# An antibody Fv against a Neobacillus heme oxygenase

The surface in question, on a staphylobilin-producing heme oxygenase from Neobacillus, brings together a strand, parts of two helices and adjoining loops. The binder is an antibody Fv, numbered sequentially along each chain.

Target sequence: MFYQVRRIVVKEGYSDQVVENFSNRGGLLTTRPGYIGRQILVKKVRRGEEEVMVMVQWESEEDWKNWEKSPEHIAGHKAKPKAEKPDYIVESSHDLYYVKG

Starting Fv: VH: EVQLQESGPSLVKPSQTLSLTCSVTGDSVNRNVWSWIRKFPGNKLEYMGYINVDGIKVYHPSLKSRISITRDTSKNQHYLQLSSVTTEDTATYYCANSRAAYWGEGTLVTVSA VL: DIVLTQSPATLSVTPGDSVSLSCRASQSVSKYVHWYQQKSHESPRLLIKYASQSMSGIPSRFSGSGSGTDFTLSINSVETEDFGMYFCQQSNELPFTFGGGTKLEIK

The predicted pose of the binder on its target:
């Protein structure tokens, strides 16, 4: 089991937009060999910046690498240059995890 | 240990809807990928489709207009519905997890007038 | 659709023999081939996933190899419990497809 976890920090009030953007994505990813599923978590906060975690579960790291290198995935990234990042995104990153327990 | 058991009718008339239940023990139906596979007379296997952990369904293209795979977490079951059946749908139907890692016992379904 | 051609269709052997079963894909399926065993009146059992990864509890005499279009399941020193049908399956693209099977039988 392997997880790609994307952490997205947004200005107050914008987490719903991020959730909607990722909730409407299906198609090619969901048919990829080794894809298991996706969960979208919203951090509980009182006020201020909001945080969304998008967790994609894979059978193996190799399955994730094959998706990352696929022409379909690469074409999607070229369609949105970083200079067009929405103003409400404060910070974004991703990390990779292996299941140990 | 995960156990899978198919249940449903053994005989279905042409044009009706075939409905099968897979009962799961030893795992939660919302934590895995759940599949349906059938074996035709003559040992031909067909991967019909699956439901992912996130609830997204992926179907064999030739079945897409007739197939529905669903799940019910409160009963820990997943289901196959195949509409408008013909005699060519006669097969042994298996449920499986993890894109066919572990299979149920299978249930023979005959489509006959 | 990707066609998987298994050969031979039938393989007659004596217990203790070592054998190789072939699965050839009509186009590249990368490593995304899986091997199943089905004994008479039983459900299929997954032996090997992703060409070469043995499932937990599968005897070490079973091994898989290959990538691209040519895949092999090897059984070192066949035991009487190994007789039955063997299927390969690809999961590189939809529809996922199975080979026609190889029957392993006692000579």
């Amino acid at each position: 089991m392997f997880y790609q976890v994307r952490r997205i920090v947004v200005k107050e009030g914008y987490s719903d937009q991020v959730v909607e953007n990722f909730s409407n994505r299906g198609g090619l990813l969901t048919t990829r060999p080794g894809y298991i599923g996706r969960q979208i978590l919203v951090k509980k906060v009182r006020r201020g910046e909001e945080e969304v975690m998008v967790m994609v579960q894979w059978e193996s790291e190799e399955d994730w690498k094959n998706w990352e290198k696929s022409p379909e995935h690469i074409a999607g990234h070229k369609a949105k240059p970083k200079a067009e990042k929405p103003d409400y995104i404060v910070e974004s990153s991703h990390d990779l995890y292996y299941v140990k327990g | 240990e995960v156990q899978l058991q198919e249940s449903g009718p053994s005989l279905v008339k042409p044009s009706q809807t075939l409905s099968l239940t897979c009962s799961v023990t030893g795992d939660s139906v919302n934590r895995n990928v759940w599949s349906w596979i059938r074996k035709f007379p003559g040992n031909k296997l067909e991967y019909m489709g699956y439901i992912n952990v996130d609830g997204i369904k992926v179907y064999h293209p030739s079945l897409k207009s007739r197939i529905s795979i669903t799940r019910d977490t409160s009963k820990n079951q997943h289901y196959l519905q195949l509409s408008s059946v013909t005699t060519e749908d006669t097969a042994t139907y298996y449920c499986a997890n993890s894109r066919a890692a572990y299979w149920g016992e299978g249930t023979l379904v005959t489509v006959s007038a | 659709d990707i066609v998987l051609t298994q050969s031979p269709a039938t393989l007659s052997v004596t217990p203790g023999d070592s054998v190789s079963l072939s699965c050839r894909a009509s186009q590249s399926v990368s490593k995304y081939v899986h091997w199943y065993q089905q004994k008479s009146h039983e459900s299929p059992r997954l032996l090997i996933k992703y060409a070469s990864q043995s499932m937990s509890g599968i005897p070490s005499r079973f091994s898989g190899s290959g990538s691209g279009t040519d895949f092999t399941l090897s059984i070192n020193s066949v035991e009487t419990e190994d007789f039955g049908m063997y299927f390969c399956q690809q999961s590189n693209e939809l529809p996922f497809t199975f080979g026609g099977g190889t029957k392993l039988e006692i000579k």

Target Thr30 and Thr31 are helical, Arg32, Pro33 and Tyr35 lie in a loop, and Ile36, Gly37 and Arg38 belong to the strand. Another loop carries Glu59 and Ser60 toward helical Glu62, Asp63 and Asn66.

All structures and changes in binding here are computed, and none has been checked by experiment. Each round modifies the best design so far, called the template. The starting Fv has no reliably modelled position on the target, so its contacts cannot be assigned.

## The light-chain loops and their heavy-chain neighbours

Round 1 makes light-chain p.Lys31Asn in CDR-L1 and p.Ser91Met in CDR-L3. Predicted binding is weaker. The pair removes a positive charge and adds bulk, but the pose stays uncertain and offers no explanation.

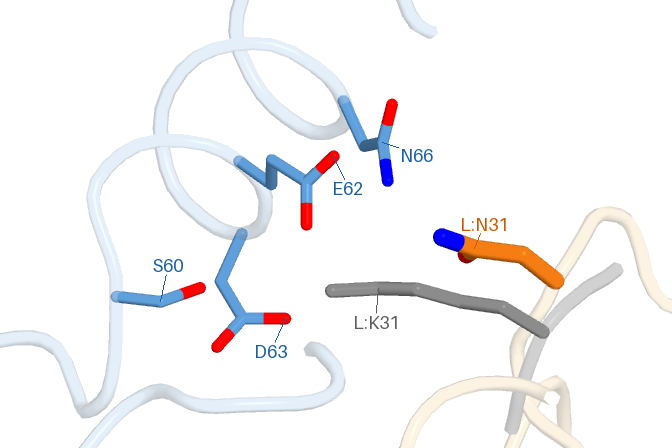
Light-chain p.Lys31Asn with target Ser60, Glu62, Asp63 and Asn66, showing the old side chain in gray, the new in orange and the target in blue. Each close-up shows one of several predicted models, with close polar atoms joined by dashes; some don't hold up in repeat predictions, and the text doesn't count them.

Round 2 combines heavy-chain p.Arg99Leu in CDR-H3 with light-chain p.Tyr32Trp in CDR-L1. This is predicted to weaken binding. Trading a charge for a hydrocarbon and enlarging a ring yields no dependable interface.

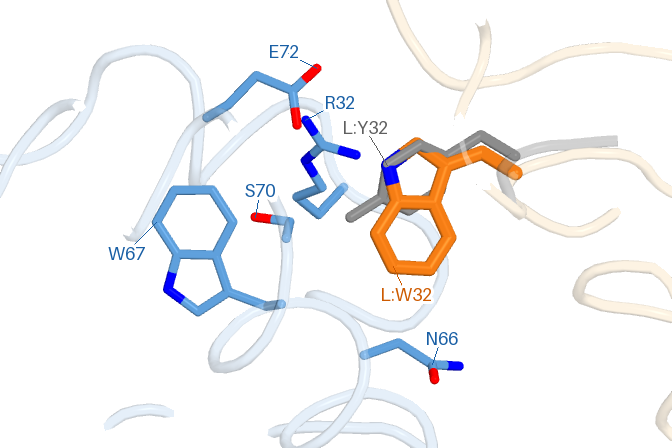
Light-chain p.Tyr32Trp in superposed models, with target Arg32, Asn66 and Trp67.

Round 3 tries heavy-chain p.Asp54Tyr in CDR-H2 and light-chain p.Tyr32Leu. Predicted binding is weaker, and the placement remains too uncertain to suggest why.

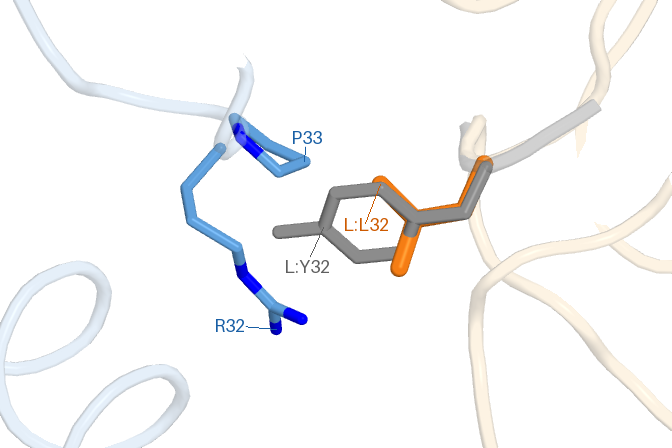
Light-chain p.Tyr32Leu in superposed models, with target Arg32 and Pro33.

Round 4 brings heavy-chain p.Ile56Val and p.Lys57Thr in CDR-H2, heavy-chain p.Ala101Asp in CDR-H3 and light-chain p.Gln53Glu in CDR-L2. The set is predicted to weaken binding. Its added negative charge might suit the target's acidic patch poorly, though no trustworthy pose supports this. The starting Fv remains the template.

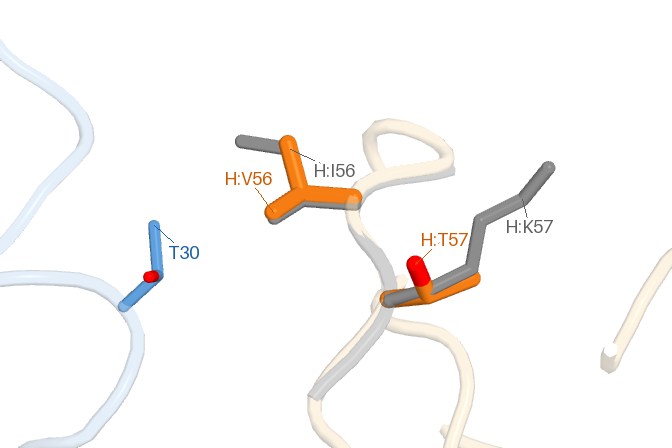
Heavy-chain p.Ile56Val and p.Lys57Thr with target Thr30.

Round 5 makes light-chain p.Tyr32Phe and, in CDR-L2, p.Met55Leu. Predicted binding is much stronger, and this becomes the template. A well-defined pose appears, with light-chain Phe32 lying against target Glu62, Asp63 and Asn66, while light-chain Leu55 makes no lasting contact. A ring without a hydroxyl may fit this helix better, although the leucine could contribute indirectly.

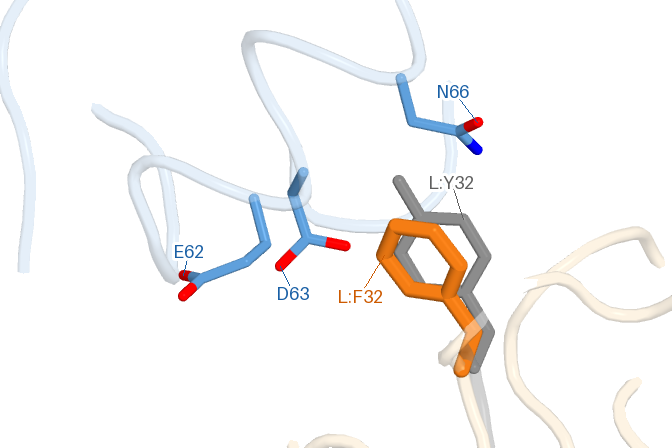
Light-chain p.Tyr32Phe in superposed models, with target Glu62, Asp63 and Asn66.

## The strand and the loop before it

Round 6 makes heavy-chain p.Tyr50Asp and p.Asp54Glu in CDR-H2. The tyrosine grazes target Thr31 and Arg32. The aspartate rests on target Tyr35 and Gly37 and hydrogen-bonds to Tyr35 and the Arg38 backbone. The pair is predicted to weaken binding greatly, and the pose becomes uncertain. Glutamate keeps the charge but may overreach those partners, and the lost ring may also matter.

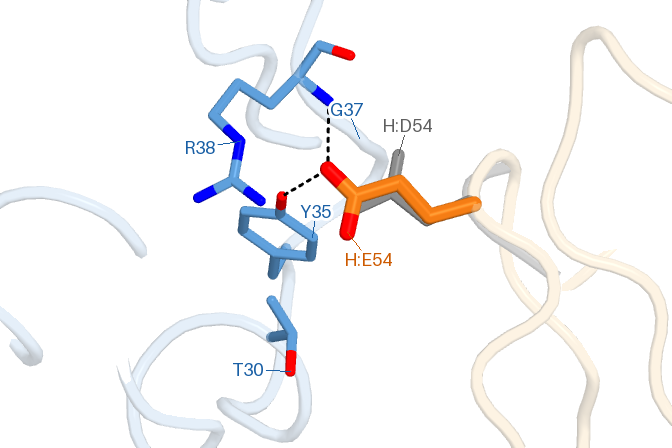
Heavy-chain p.Asp54Glu with target Tyr35, Gly37 and Arg38.

Round 7 introduces heavy-chain p.Val33Ile (CDR-H1) and p.Ile56Val, with light-chain p.Ser30Asn (CDR-L1) and p.Leu94His (CDR-L3). Beforehand, heavy-chain Val33 touches target Ile36 and heavy-chain Ile56 touches Thr30. Light-chain Ser30 has no regular partner, and Leu94 brushes target Thr31 and Pro33.

Predicted binding is stronger, and all four substitutions enter the template. Heavy-chain Ile33 also reaches target Glu59, while Val56 stays on Thr30. Light-chain Asn30 skims target Asn66, and His94 sits against Pro33 and hydrogen-bonds to the Thr31 backbone. A polar ring plausibly suits this loop by providing both packing and a hydrogen bond, but no single substitution can take the credit.

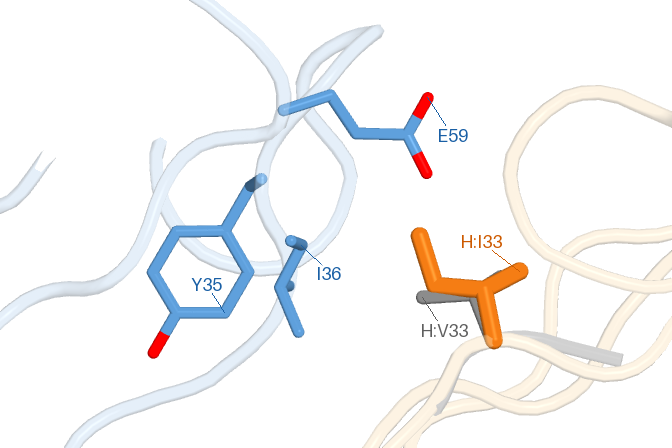
Heavy-chain p.Val33Ile with target Tyr35, Ile36 and Glu59.

Round 8 pairs heavy-chain p.Asp54Gln, at the contact with target Tyr35, Gly37 and Arg38, with heavy-chain p.Ser98Asn in CDR-H3, where serine lightly touches target Glu59. Predicted binding is far weaker, with no reliable pose. Glutamine is longer than aspartate and uncharged, so it may fail to reproduce the hydrogen bonds.

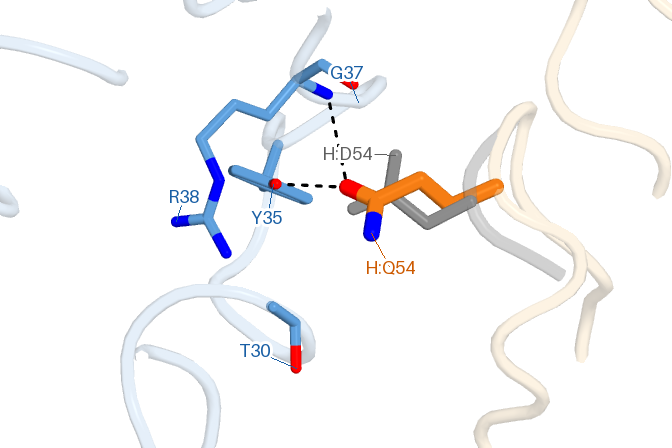
Heavy-chain p.Asp54Gln with target Tyr35, Gly37 and Arg38.

## The acidic helix and its surroundings

Round 9 makes light-chain p.Phe32Tyr, on the target helix, and p.Asn92Met in CDR-L3, where asparagine grazes target Pro33 and Asn66. These are predicted to weaken binding sharply, and the Fv loses its defined placement. The result fits an unwelcome hydroxyl at position 32, as in round 5, but the methionine may share responsibility.

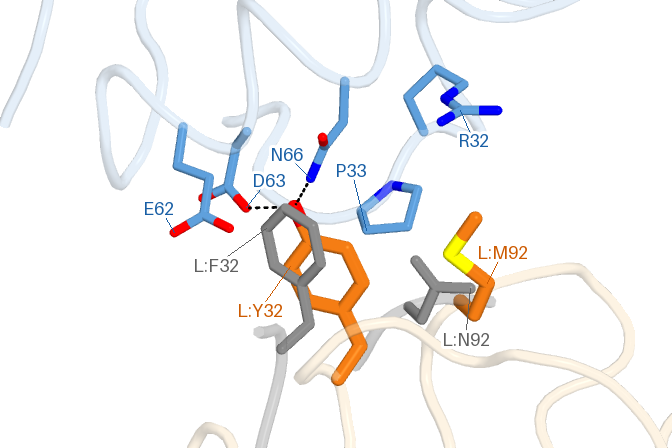
Light-chain p.Phe32Tyr and p.Asn92Met with target Pro33, Glu62, Asp63 and Asn66.

Round 10 makes heavy-chain p.Lys57Thr and p.Ser98Pro. The lysine has no steady partner, and the serine only brushes target Glu59. Predicted binding is stronger, and both substitutions join the template. Neither new residue maintains a target contact, yet heavy-chain Val53 now packs against target Gly37. The effect is probably indirect, perhaps through proline stiffening CDR-H3 or threonine adjusting CDR-H2.

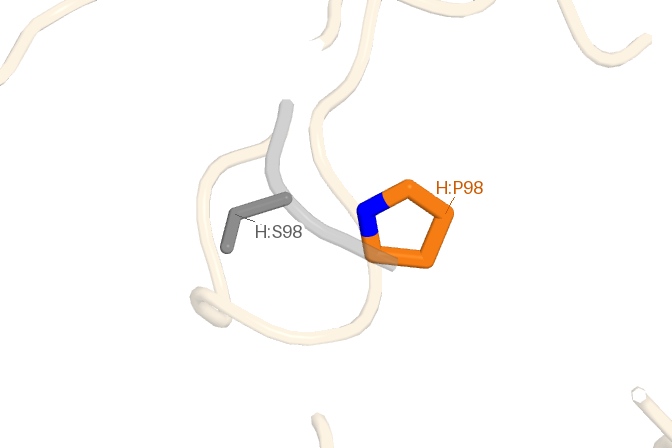
Heavy-chain p.Ser98Pro in superposed models, with no target residue near enough to draw.

Round 11 applies p.Tyr50Phe to both chains. The heavy-chain tyrosine skims target Thr31 and Arg32, whereas the light-chain one, in CDR-L2, packs against and hydrogen-bonds to Ser60 and Asp63. Predicted binding is much weaker. The pose shifts, heavy-chain Phe50 loses steady contact, and heavy-chain Val53 leaves target Gly37. Light-chain Phe50 lies on target Ser60 and Glu62 without hydrogen bonds, making its missing hydroxyl the likelier cause.

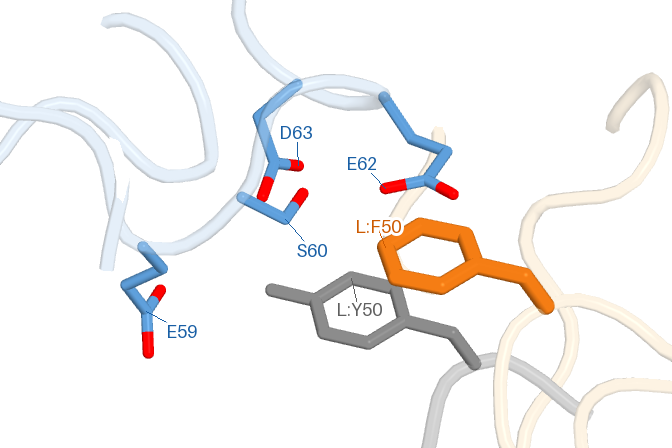
Light-chain p.Tyr50Phe with target Ser60, Glu62 and Asp63.

Round 12 combines heavy-chain p.Asp54Pro, at the hydrogen bonds to target Tyr35 and Arg38, with light-chain p.Phe32Leu, on the helix. The combination is predicted to weaken binding severely, and no dependable pose remains. Proline has no polar side chain and leucine no flat ring, so either contact could be failing.

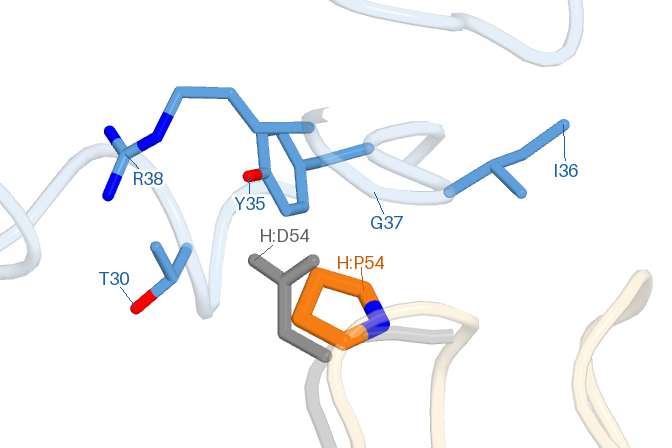
Heavy-chain p.Asp54Pro in superposed models, with target Tyr35, Ile36, Gly37 and Arg38.

Round 13 makes heavy-chain p.Val56Ile, against target Thr30, and light-chain p.Phe32Ile, against Glu62, Asp63 and Asn66. Predicted binding is weaker. Heavy-chain Ile56 only grazes target Thr30 and Thr31, and light-chain Ile32 only skims the helix. Light-chain Asn30 and Asn92 gain hydrogen bonds to target Asn66, while light-chain Gln53 loses its bond to Glu62. The new bonds apparently do not make up for that loss and the looser packing.

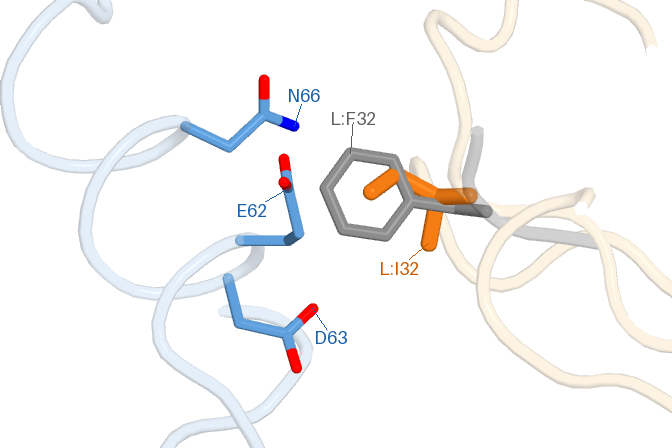
Light-chain p.Phe32Ile with target Glu62, Asp63 and Asn66.

## Around target Ile36 and Glu59

Round 14 introduces heavy-chain p.Ile33Trp and p.Val53Glu. The isoleucine touches target Ile36 and Glu59. The valine packs on Ile36 and Gly37 and shares a backbone-to-backbone hydrogen bond with Ile36. Predicted binding is far weaker. The Fv adopts a different pose, with heavy-chain Trp33 on target Asn21 and Glu53 brushing Arg25. Bulk and charge probably suit the close, nonpolar fit at Ile36 poorly.

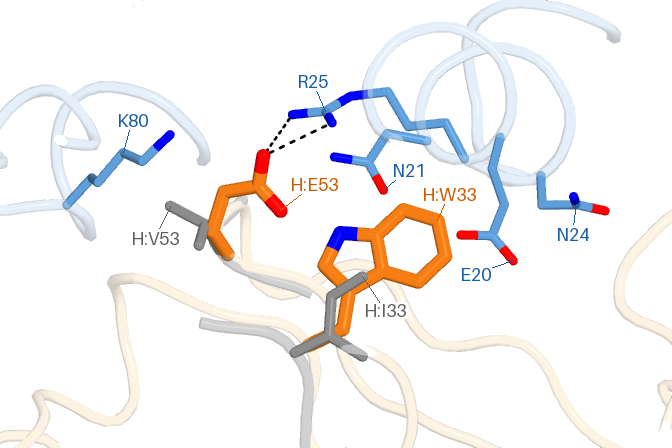
Heavy-chain p.Val53Glu and p.Ile33Trp in superposed models, with target Asn21 and Arg25.

Round 15 makes heavy-chain p.Ile33Val, at target Ile36 and Glu59, and heavy-chain p.Arg99Lys, where arginine packs on Glu59 and forms a salt bridge with it. Predicted binding is essentially unchanged, and the template stands. Valine keeps the Ile36 contact and lysine the salt bridge, suggesting that these matter more than extra packing on Glu59.

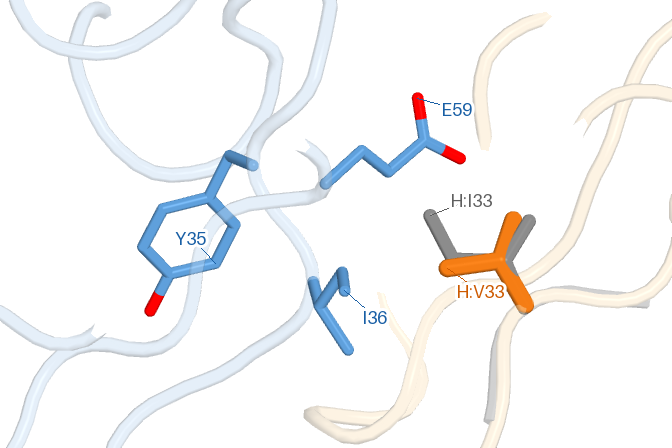
Heavy-chain p.Ile33Val with target Tyr35, Ile36 and Glu59.

## The interface as a whole

The best design is the round 10 template, with a confidently modelled interface and much stronger predicted binding than the start. It carries heavy-chain p.Val33Ile, p.Ile56Val, p.Lys57Thr and p.Ser98Pro, and light-chain p.Ser30Asn, p.Tyr32Phe, p.Met55Leu and p.Leu94His.

Final Fv: VH: EVQLQESGPSLVKPSQTLSLTCSVTGDSVNRNIWSWIRKFPGNKLEYMGYINVDGVTVYHPSLKSRISITRDTSKNQHYLQLSSVTTEDTATYYCANPRAAYWGEGTLVTVSA VL: DIVLTQSPATLSVTPGDSVSLSCRASQSVNKFVHWYQQKSHESPRLLIKYASQSLSGIPSRFSGSGSGTDFTLSINSVETEDFGMYFCQQSNEHPFTFGGGTKLEIK

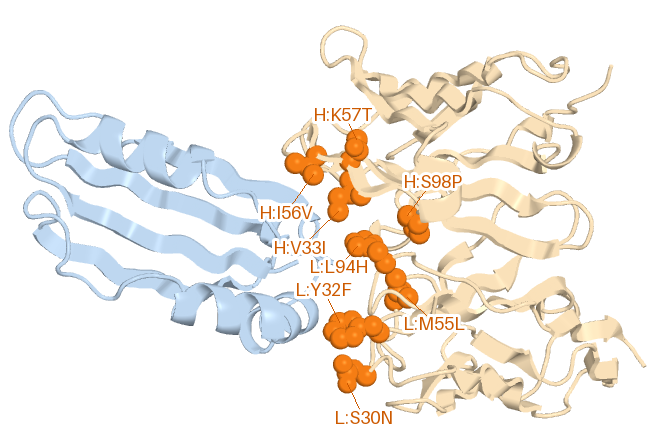
The whole final complex, with the target pale blue, the binder pale orange and side chains that differ from the start as orange spheres.

Because substitutions come in groups, individual preferences remain inferences. Along the target strand, the predictions favor compact nonpolar residues at heavy-chain 33 and 53, and aspartate at heavy-chain 54 to bond with target Tyr35 and the Arg38 backbone. Target Thr30, Thr31 and Pro33 are met by heavy-chain Asn52, Val56 and Val58 and light-chain His94 and Phe96, which combine packing with hydrogen bonds to the target backbone.

On the acidic side, the predictions favor arginine or lysine at heavy-chain 99 for target Glu59, and phenylalanine at light-chain 32 against the helix. Light-chain Tyr50 and Gln53 supply hydrogen bonds to target Ser60, Asp63 and Glu62. The predictions argue against replacing heavy-chain Asp54 or light-chain Phe32, removing the light-chain Tyr50 hydroxyl, and crowding target Ile36 with bulk or charge.